Nanobody replacements against a Pseudomonas lipoprotein

A glutamate projects from a loop of this Pseudomonas lipoprotein, placing a negative charge beside strands that carry small and nonpolar side chains. The binder facing this site is a nanobody. All structures and binding changes described here come from computation, and none has been checked by measurement.

The target, possibly one domain of the protein: MKFKTLSTLLLSTAMLAGCDHPNKPDVTILPGVVLTVKVNHIGDTLIGEFLPATSTQSIFEQVQASVSAELIKGKCAVGFPLTWDAKSKRHYASVGVISCDGIERIEAPVTLVESSTRMNGLPGLALGDEILVLFTKQTHVK

The starting nanobody: QVQLVESGGGLVQAEGSLRLSCLVSGDISAYLYMGWYRQAPGKQREFVARIGNLGSTKYADSVRGRFTISKDNSKKTLYLQMGSLQPEDTAVYYCRLDLFDSYWGQGTQVTVSS

Residues are numbered sequentially along each chain, not by an antibody scheme. Every replacement is made in the binder, on the best design so far, called the template.

1. Could proline in place of Ala30, with methionine in place of Arg50, cost the binder some of its grip? Yes, the predicted grip loosens greatly. In the template, Ala30 of CDR1 rests against the target's His41, and Arg50 of CDR2 forms a salt bridge with its Glu104. The variant cannot be placed reliably on the target. Methionine lacks a charge and proline constrains the backbone, but either could be responsible. The starting design remains the template.

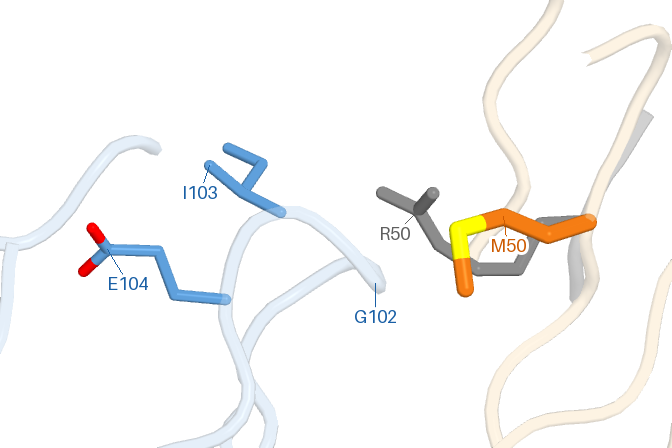
Methionine in place of Arg50 near the target's Gly102, Ile103 and Glu104, with the old side chain gray, the new one orange and target residues blue. Here and below, any dashes link polar atoms that lie close in one sampled model; the discussion ignores those that don't recur across predictions.

2. Does tryptophan in place of Phe100 render the binder less effective? No, it is predicted to be about equally effective. This CDR3 phenylalanine lies against the target's Thr45, Pro81 and Val97. Tryptophan still covers Pro81 and Val97 and hydrogen-bonds to Thr45, though a backbone hydrogen bond to Arg105 disappears. The patch seems to accept either aromatic ring, and the template keeps phenylalanine.

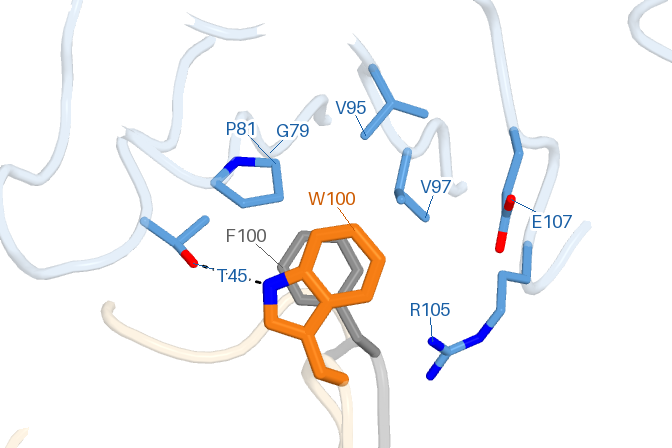
Tryptophan in place of Phe100, with the target's Thr45, Pro81, Val97 and Arg105.

3. Should proline in place of Asp27, with glutamate in place of Ser29, be considered a gain-of-binding variant? Yes, it gains predicted binding. Both original CDR1 residues hydrogen-bond to the target's His41. Pro27 only leans on that histidine, while Glu29 just grazes it and Ile47. Elsewhere, the binder's Asn53 settles against the target's Ala77. These contacts do not readily explain the gain; proline may steady the loop, but neither replacement is tested alone. Both enter the template.

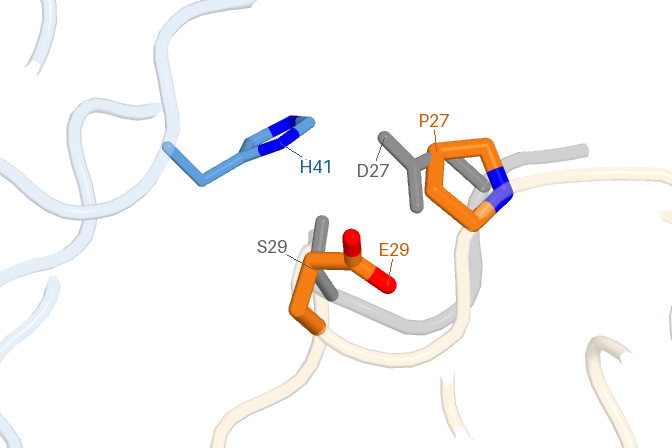
Proline in place of Asp27 and glutamate in place of Ser29, beside the target's His41.

4. With lysine in place of Arg50, is binding tightened or loosened? Greatly loosened, by the look of the prediction. Lysine keeps the salt bridge to the target's Glu104 but loses arginine's packing against it. The binder's Arg64 also parts from the target's Asp20, and its Phe100 from Thr45. Charge alone appears insufficient, perhaps because arginine's reach and flat tip help seat the whole binder. Arg50 stays.

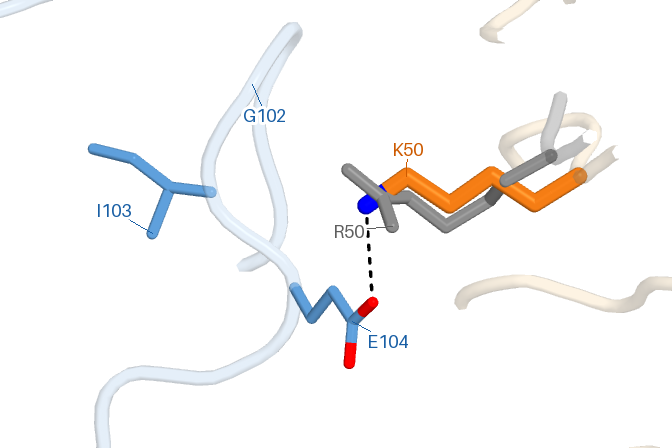
Lysine in place of Arg50, with the target's Gly102, Ile103 and Glu104.

5. Could phenylalanine in place of Leu54 weaken the binder's hold? Yes, the modelled hold is far weaker. Leu54 of CDR2 nestles against the target's Glu49, Lys75 and Ala77. With phenylalanine, no dependable arrangement of the complex emerges. The ring is also nonpolar, so its size or shape is the likelier problem. The template keeps leucine.

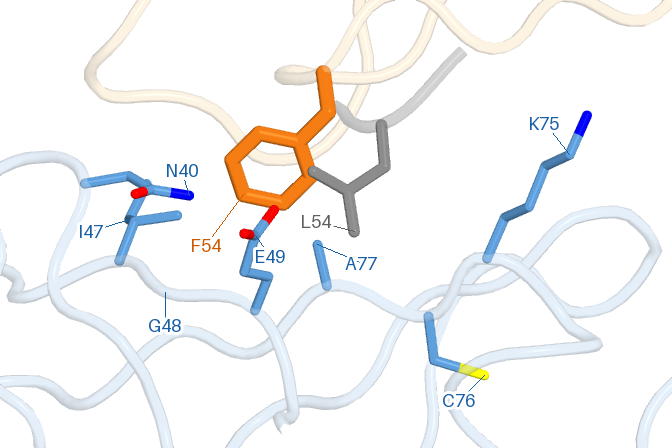
Phenylalanine in place of Leu54, near the target's Glu49, Lys75 and Ala77.

6. Does lysine in place of Leu99 make the binder less effective? No, it is predicted to be more effective. Leucine at this CDR3 position touches the target's Thr45. Lysine instead forms a salt bridge with neighboring Asp44, and its backbone hydrogen-bonds to Arg105. The binder's Leu32 also picks up contact with the target's Ile47. A long, positive side chain seems well suited to this acidic spot, and Lys99 joins the template.

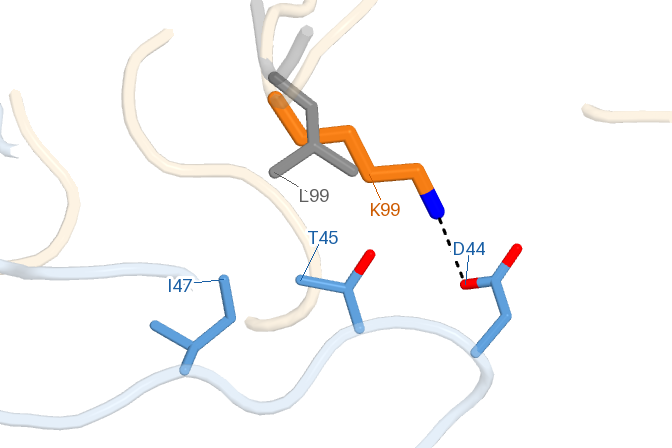
Lysine in place of Leu99, with the target's Asp44, Thr45 and Ile47.

7. Should tyrosine in place of Ser56 count as a gain-of-binding variant? Yes, computed binding improves. The small CDR2 serine meets the target's Lys75 and Asp101. Tyrosine keeps these contacts, extends over Ser99 and Cys100, and hydrogen-bonds to Ser99. The binder's Lys58 now reaches the target's His21. The wider coverage probably outweighs the costs: the binder's Arg96 loses a salt bridge to Glu104, and its Asp61 approaches the target's like-charged Asp20. Tyr56 is carried forward.

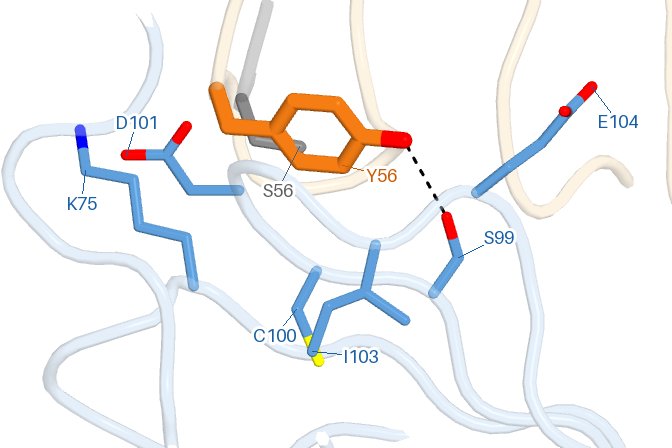
Tyrosine in place of Ser56, with the target's Lys75, Ser99, Cys100 and Asp101.

8. With threonine in place of Phe100, does binding tighten or loosen? It loosens sharply in the model. Threonine still touches the target's Pro81 and makes a backbone hydrogen bond to Arg105, but no longer covers Thr45 or Val97. The binder's Tyr33 also loses its hydrogen bond to the target's Glu104. Since tryptophan is tolerated here, the patch appears to need a large, mostly nonpolar side chain. Phe100 remains.

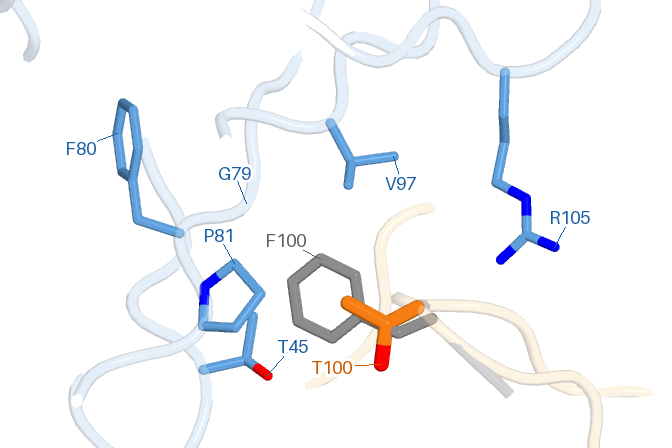
Threonine in place of Phe100, with the target's Thr45, Pro81, Val97 and Arg105.

9. Could proline in place of Lys99 cost the binder some grip? Yes, much of the predicted grip goes. Lysine pairs with the target's Asp44 and bonds through its backbone to Arg105, whereas the proline variant has no convincing bound position. Uncharged leucine supports a complex here, so lost charge is unlikely to be the whole reason. Proline's rigid ring and missing backbone NH may distort CDR3. Lys99 is kept.

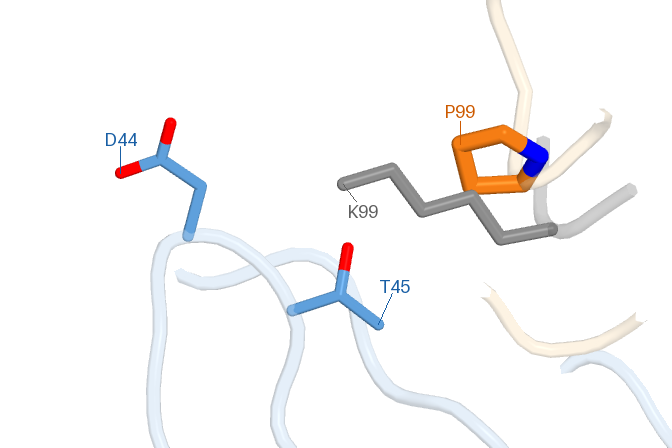
Proline in place of Lys99, near the target's Asp44 and Thr45.

10. Does glycine in place of Leu32 render the binder less effective? Yes, far less effective, according to the prediction. Leu32 of CDR1 sits among the target's Ile47, Ala77, Val78 and Val97, and with glycine the binder's placement becomes uncertain. Removing the side chain probably leaves this hydrophobic patch uncovered and may also slacken the loop. The template is unchanged.

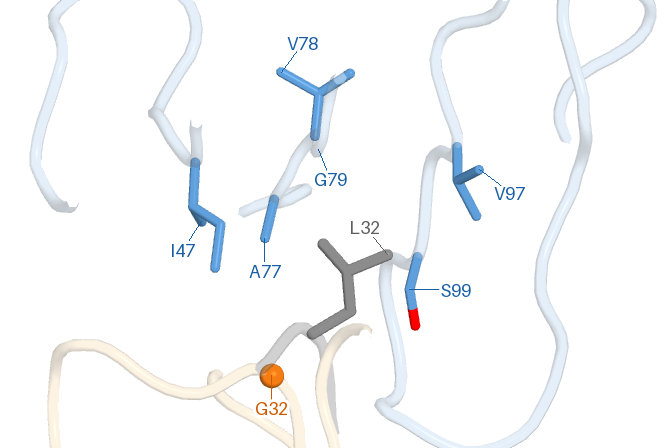
Glycine in place of Leu32, with the target's Ile47, Ala77, Val78 and Val97.

11. Should phenylalanine in place of Tyr33 be considered a gain-of-binding variant? No, it loses predicted binding. The CDR1 tyrosine lies against the target's Ser99 and Glu104 and hydrogen-bonds to the latter. Phenylalanine, lacking the hydroxyl, retains only the packing on Glu104, and the binder's Lys58 leaves the target's His21. New salt bridges from the binder's Arg96 and Asp98, to Glu104 and Arg105 respectively, do not compensate. The hydroxyl seems useful in this polar setting, so Tyr33 stays.

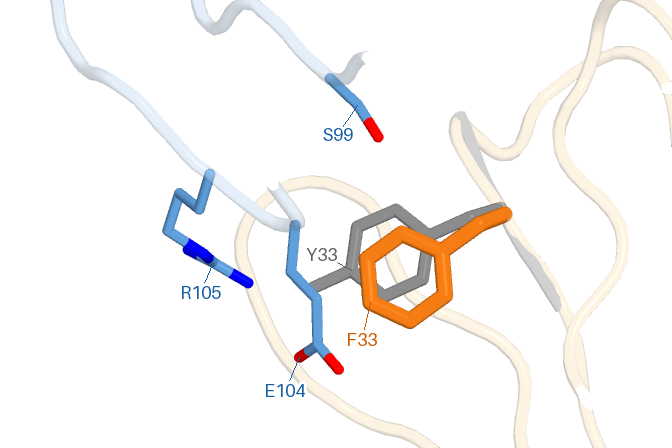
Phenylalanine in place of Tyr33, with the target's Ser99, Glu104 and Arg105.

12. With aspartate in place of Leu54, is binding tightened or loosened? Much loosened, the calculation suggests. Leucine's contacts with the target's Glu49, Lys75 and Ala77 give way to a complex too uncertain to interpret. Aspartate might have paired with Lys75, but it also brings negative charge near Glu49 and offers Ala77 little nonpolar surface. Taken with phenylalanine, this suggests that both shape and hydrophobicity matter. Leu54 is retained.

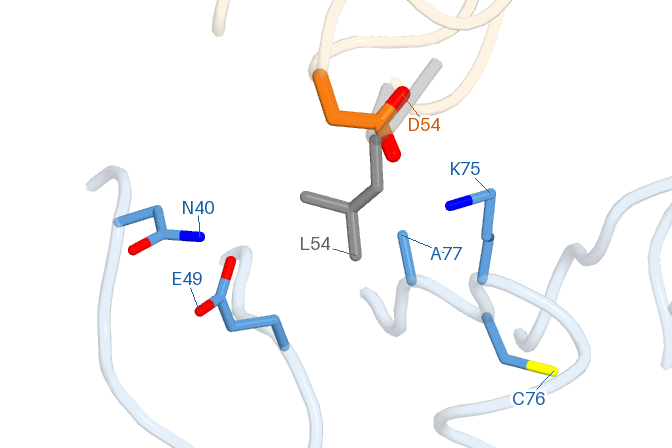
Aspartate in place of Leu54, near the target's Glu49, Lys75 and Ala77.

13. Could proline in place of Tyr33, with valine in place of Leu54, loosen the binder's grip? Yes, the expected grip is far looser, and no trustworthy binding geometry is found. Proline removes the ring and hydroxyl that meet the target's Ser99 and Glu104, while the shorter valine may fall short of Glu49, Lys75 and Ala77. Their separate effects cannot be told apart, and neither is adopted.

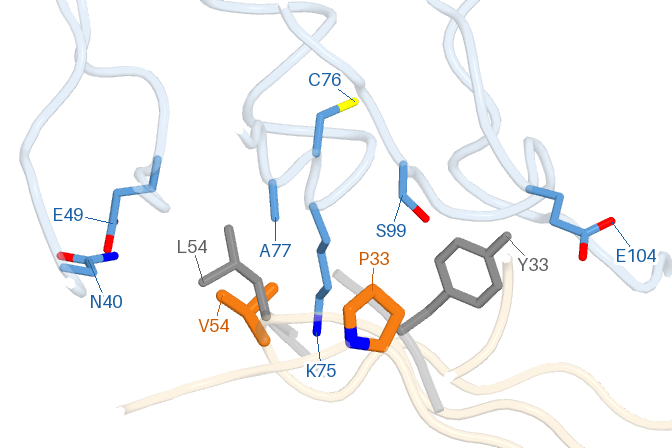
Proline in place of Tyr33 and valine in place of Leu54, overlaid on the template's pose, with the target's Glu49, Lys75, Ala77, Ser99 and Glu104.

14. Does glutamate in place of Leu32 leave the binder less effective? Yes, it is predicted to be much less effective, with no well-defined complex. Glutamate restores the bulk that glycine lacks, but would put a charge among the target's Ile47, Ala77, Val78 and Val97, where shedding water is costly. Together the two variants suggest that the position needs nonpolar bulk. The template keeps Leu32.

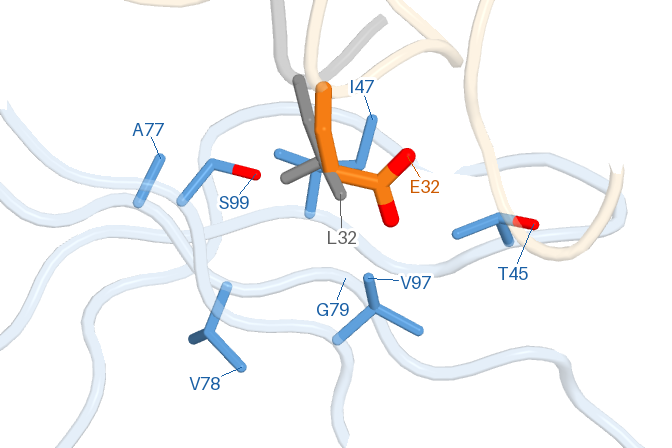
Glutamate in place of Leu32, with the target's Ile47, Ala77, Val78 and Val97.

15. Should tryptophan in place of Tyr56 count as a gain-of-binding variant? Yes, modelled binding rises. Tryptophan keeps tyrosine's contacts with the target's Lys75, Cys100 and Asp101, and trades the hydrogen bond to Ser99 for one to the backbone of Cys100. The binder's Asp61 also draws away from the target's Asp20. The broader ring probably fits this loop better. The binder's Tyr33 loses its Ser99 contact and its hydrogen bond to Glu104, so that bond may not be all its hydroxyl contributes. Trp56 enters the template.

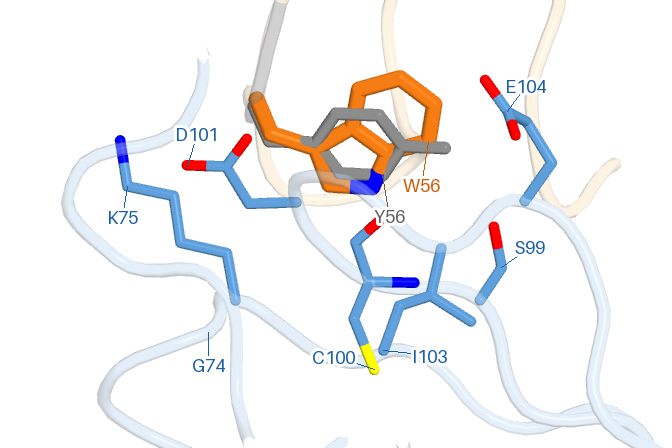
Tryptophan in place of Tyr56, with the target's Lys75, Ser99, Cys100 and Asp101.

16. With serine in place of Lys58, is binding tightened or loosened? Seemingly neither, as predicted binding is about the same. This CDR2 lysine touches the target's His21 and forms a salt bridge with Glu104; serine only hydrogen-bonds to His21. The binder's Phe100 gains a backbone bond to the target's Arg105 but slips off Gly79 and Phe80. The salt bridge appears dispensable, perhaps because the binder's Arg50 already pairs with Glu104. The template keeps Lys58.

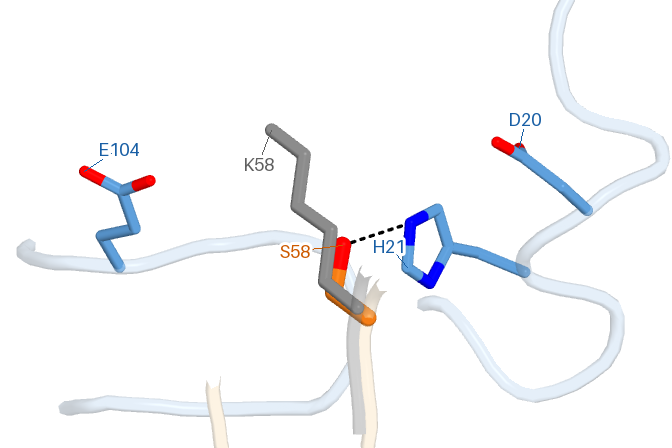
Serine in place of Lys58, with the target's Asp20, His21 and Glu104.

The best design overall is variant 15, which carries Pro27, Glu29, Trp56 and Lys99. It is predicted to bind far better than the starting nanobody, and its interface is modelled with confidence.

Its sequence: QVQLVESGGGLVQAEGSLRLSCLVSGPIEAYLYMGWYRQAPGKQREFVARIGNLGWTKYADSVRGRFTISKDNSKKTLYLQMGSLQPEDTAVYYCRLDKFDSYWGQGTQVTVSS

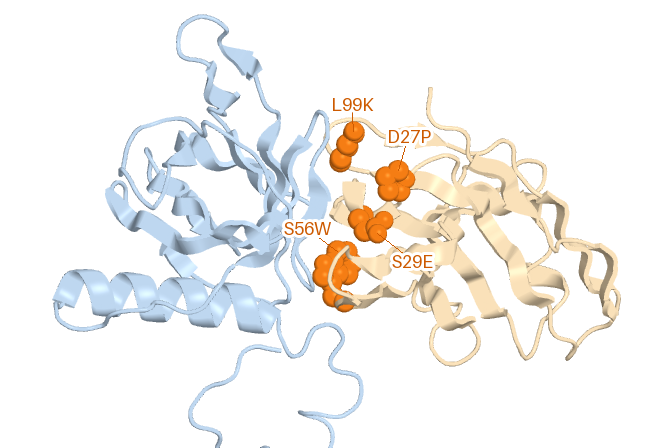
The final complex, with the target pale blue, the binder pale orange and side chains that differ from the start shown as orange spheres.

The predictions favor a binder that covers the target's strands with nonpolar side chains: Leu32 on Ile47, Ala77, Val78 and Val97, Leu54 beside Glu49, Lys75 and Ala77, and a large aromatic at binder position 100 over Pro81 and Val97. On the target's loops, they favor Arg50 and Tyr33 at Glu104, Lys99 at Asp44, and an aromatic at binder position 56, preferably tryptophan, against Lys75, Cys100 and Asp101. Pro27 and Glu29 are favored as a pair near the target's His41, while binder position 58 accepts lysine or serine.

In the binder, the predictions argue against glycine or glutamate at 32, phenylalanine at 33, lysine at 50, phenylalanine or aspartate at 54, proline at 99 and threonine at 100. Even replacements that preserve charge or hydrophobicity can be costly here, which suggests that this target selects for side-chain shape as well as chemistry.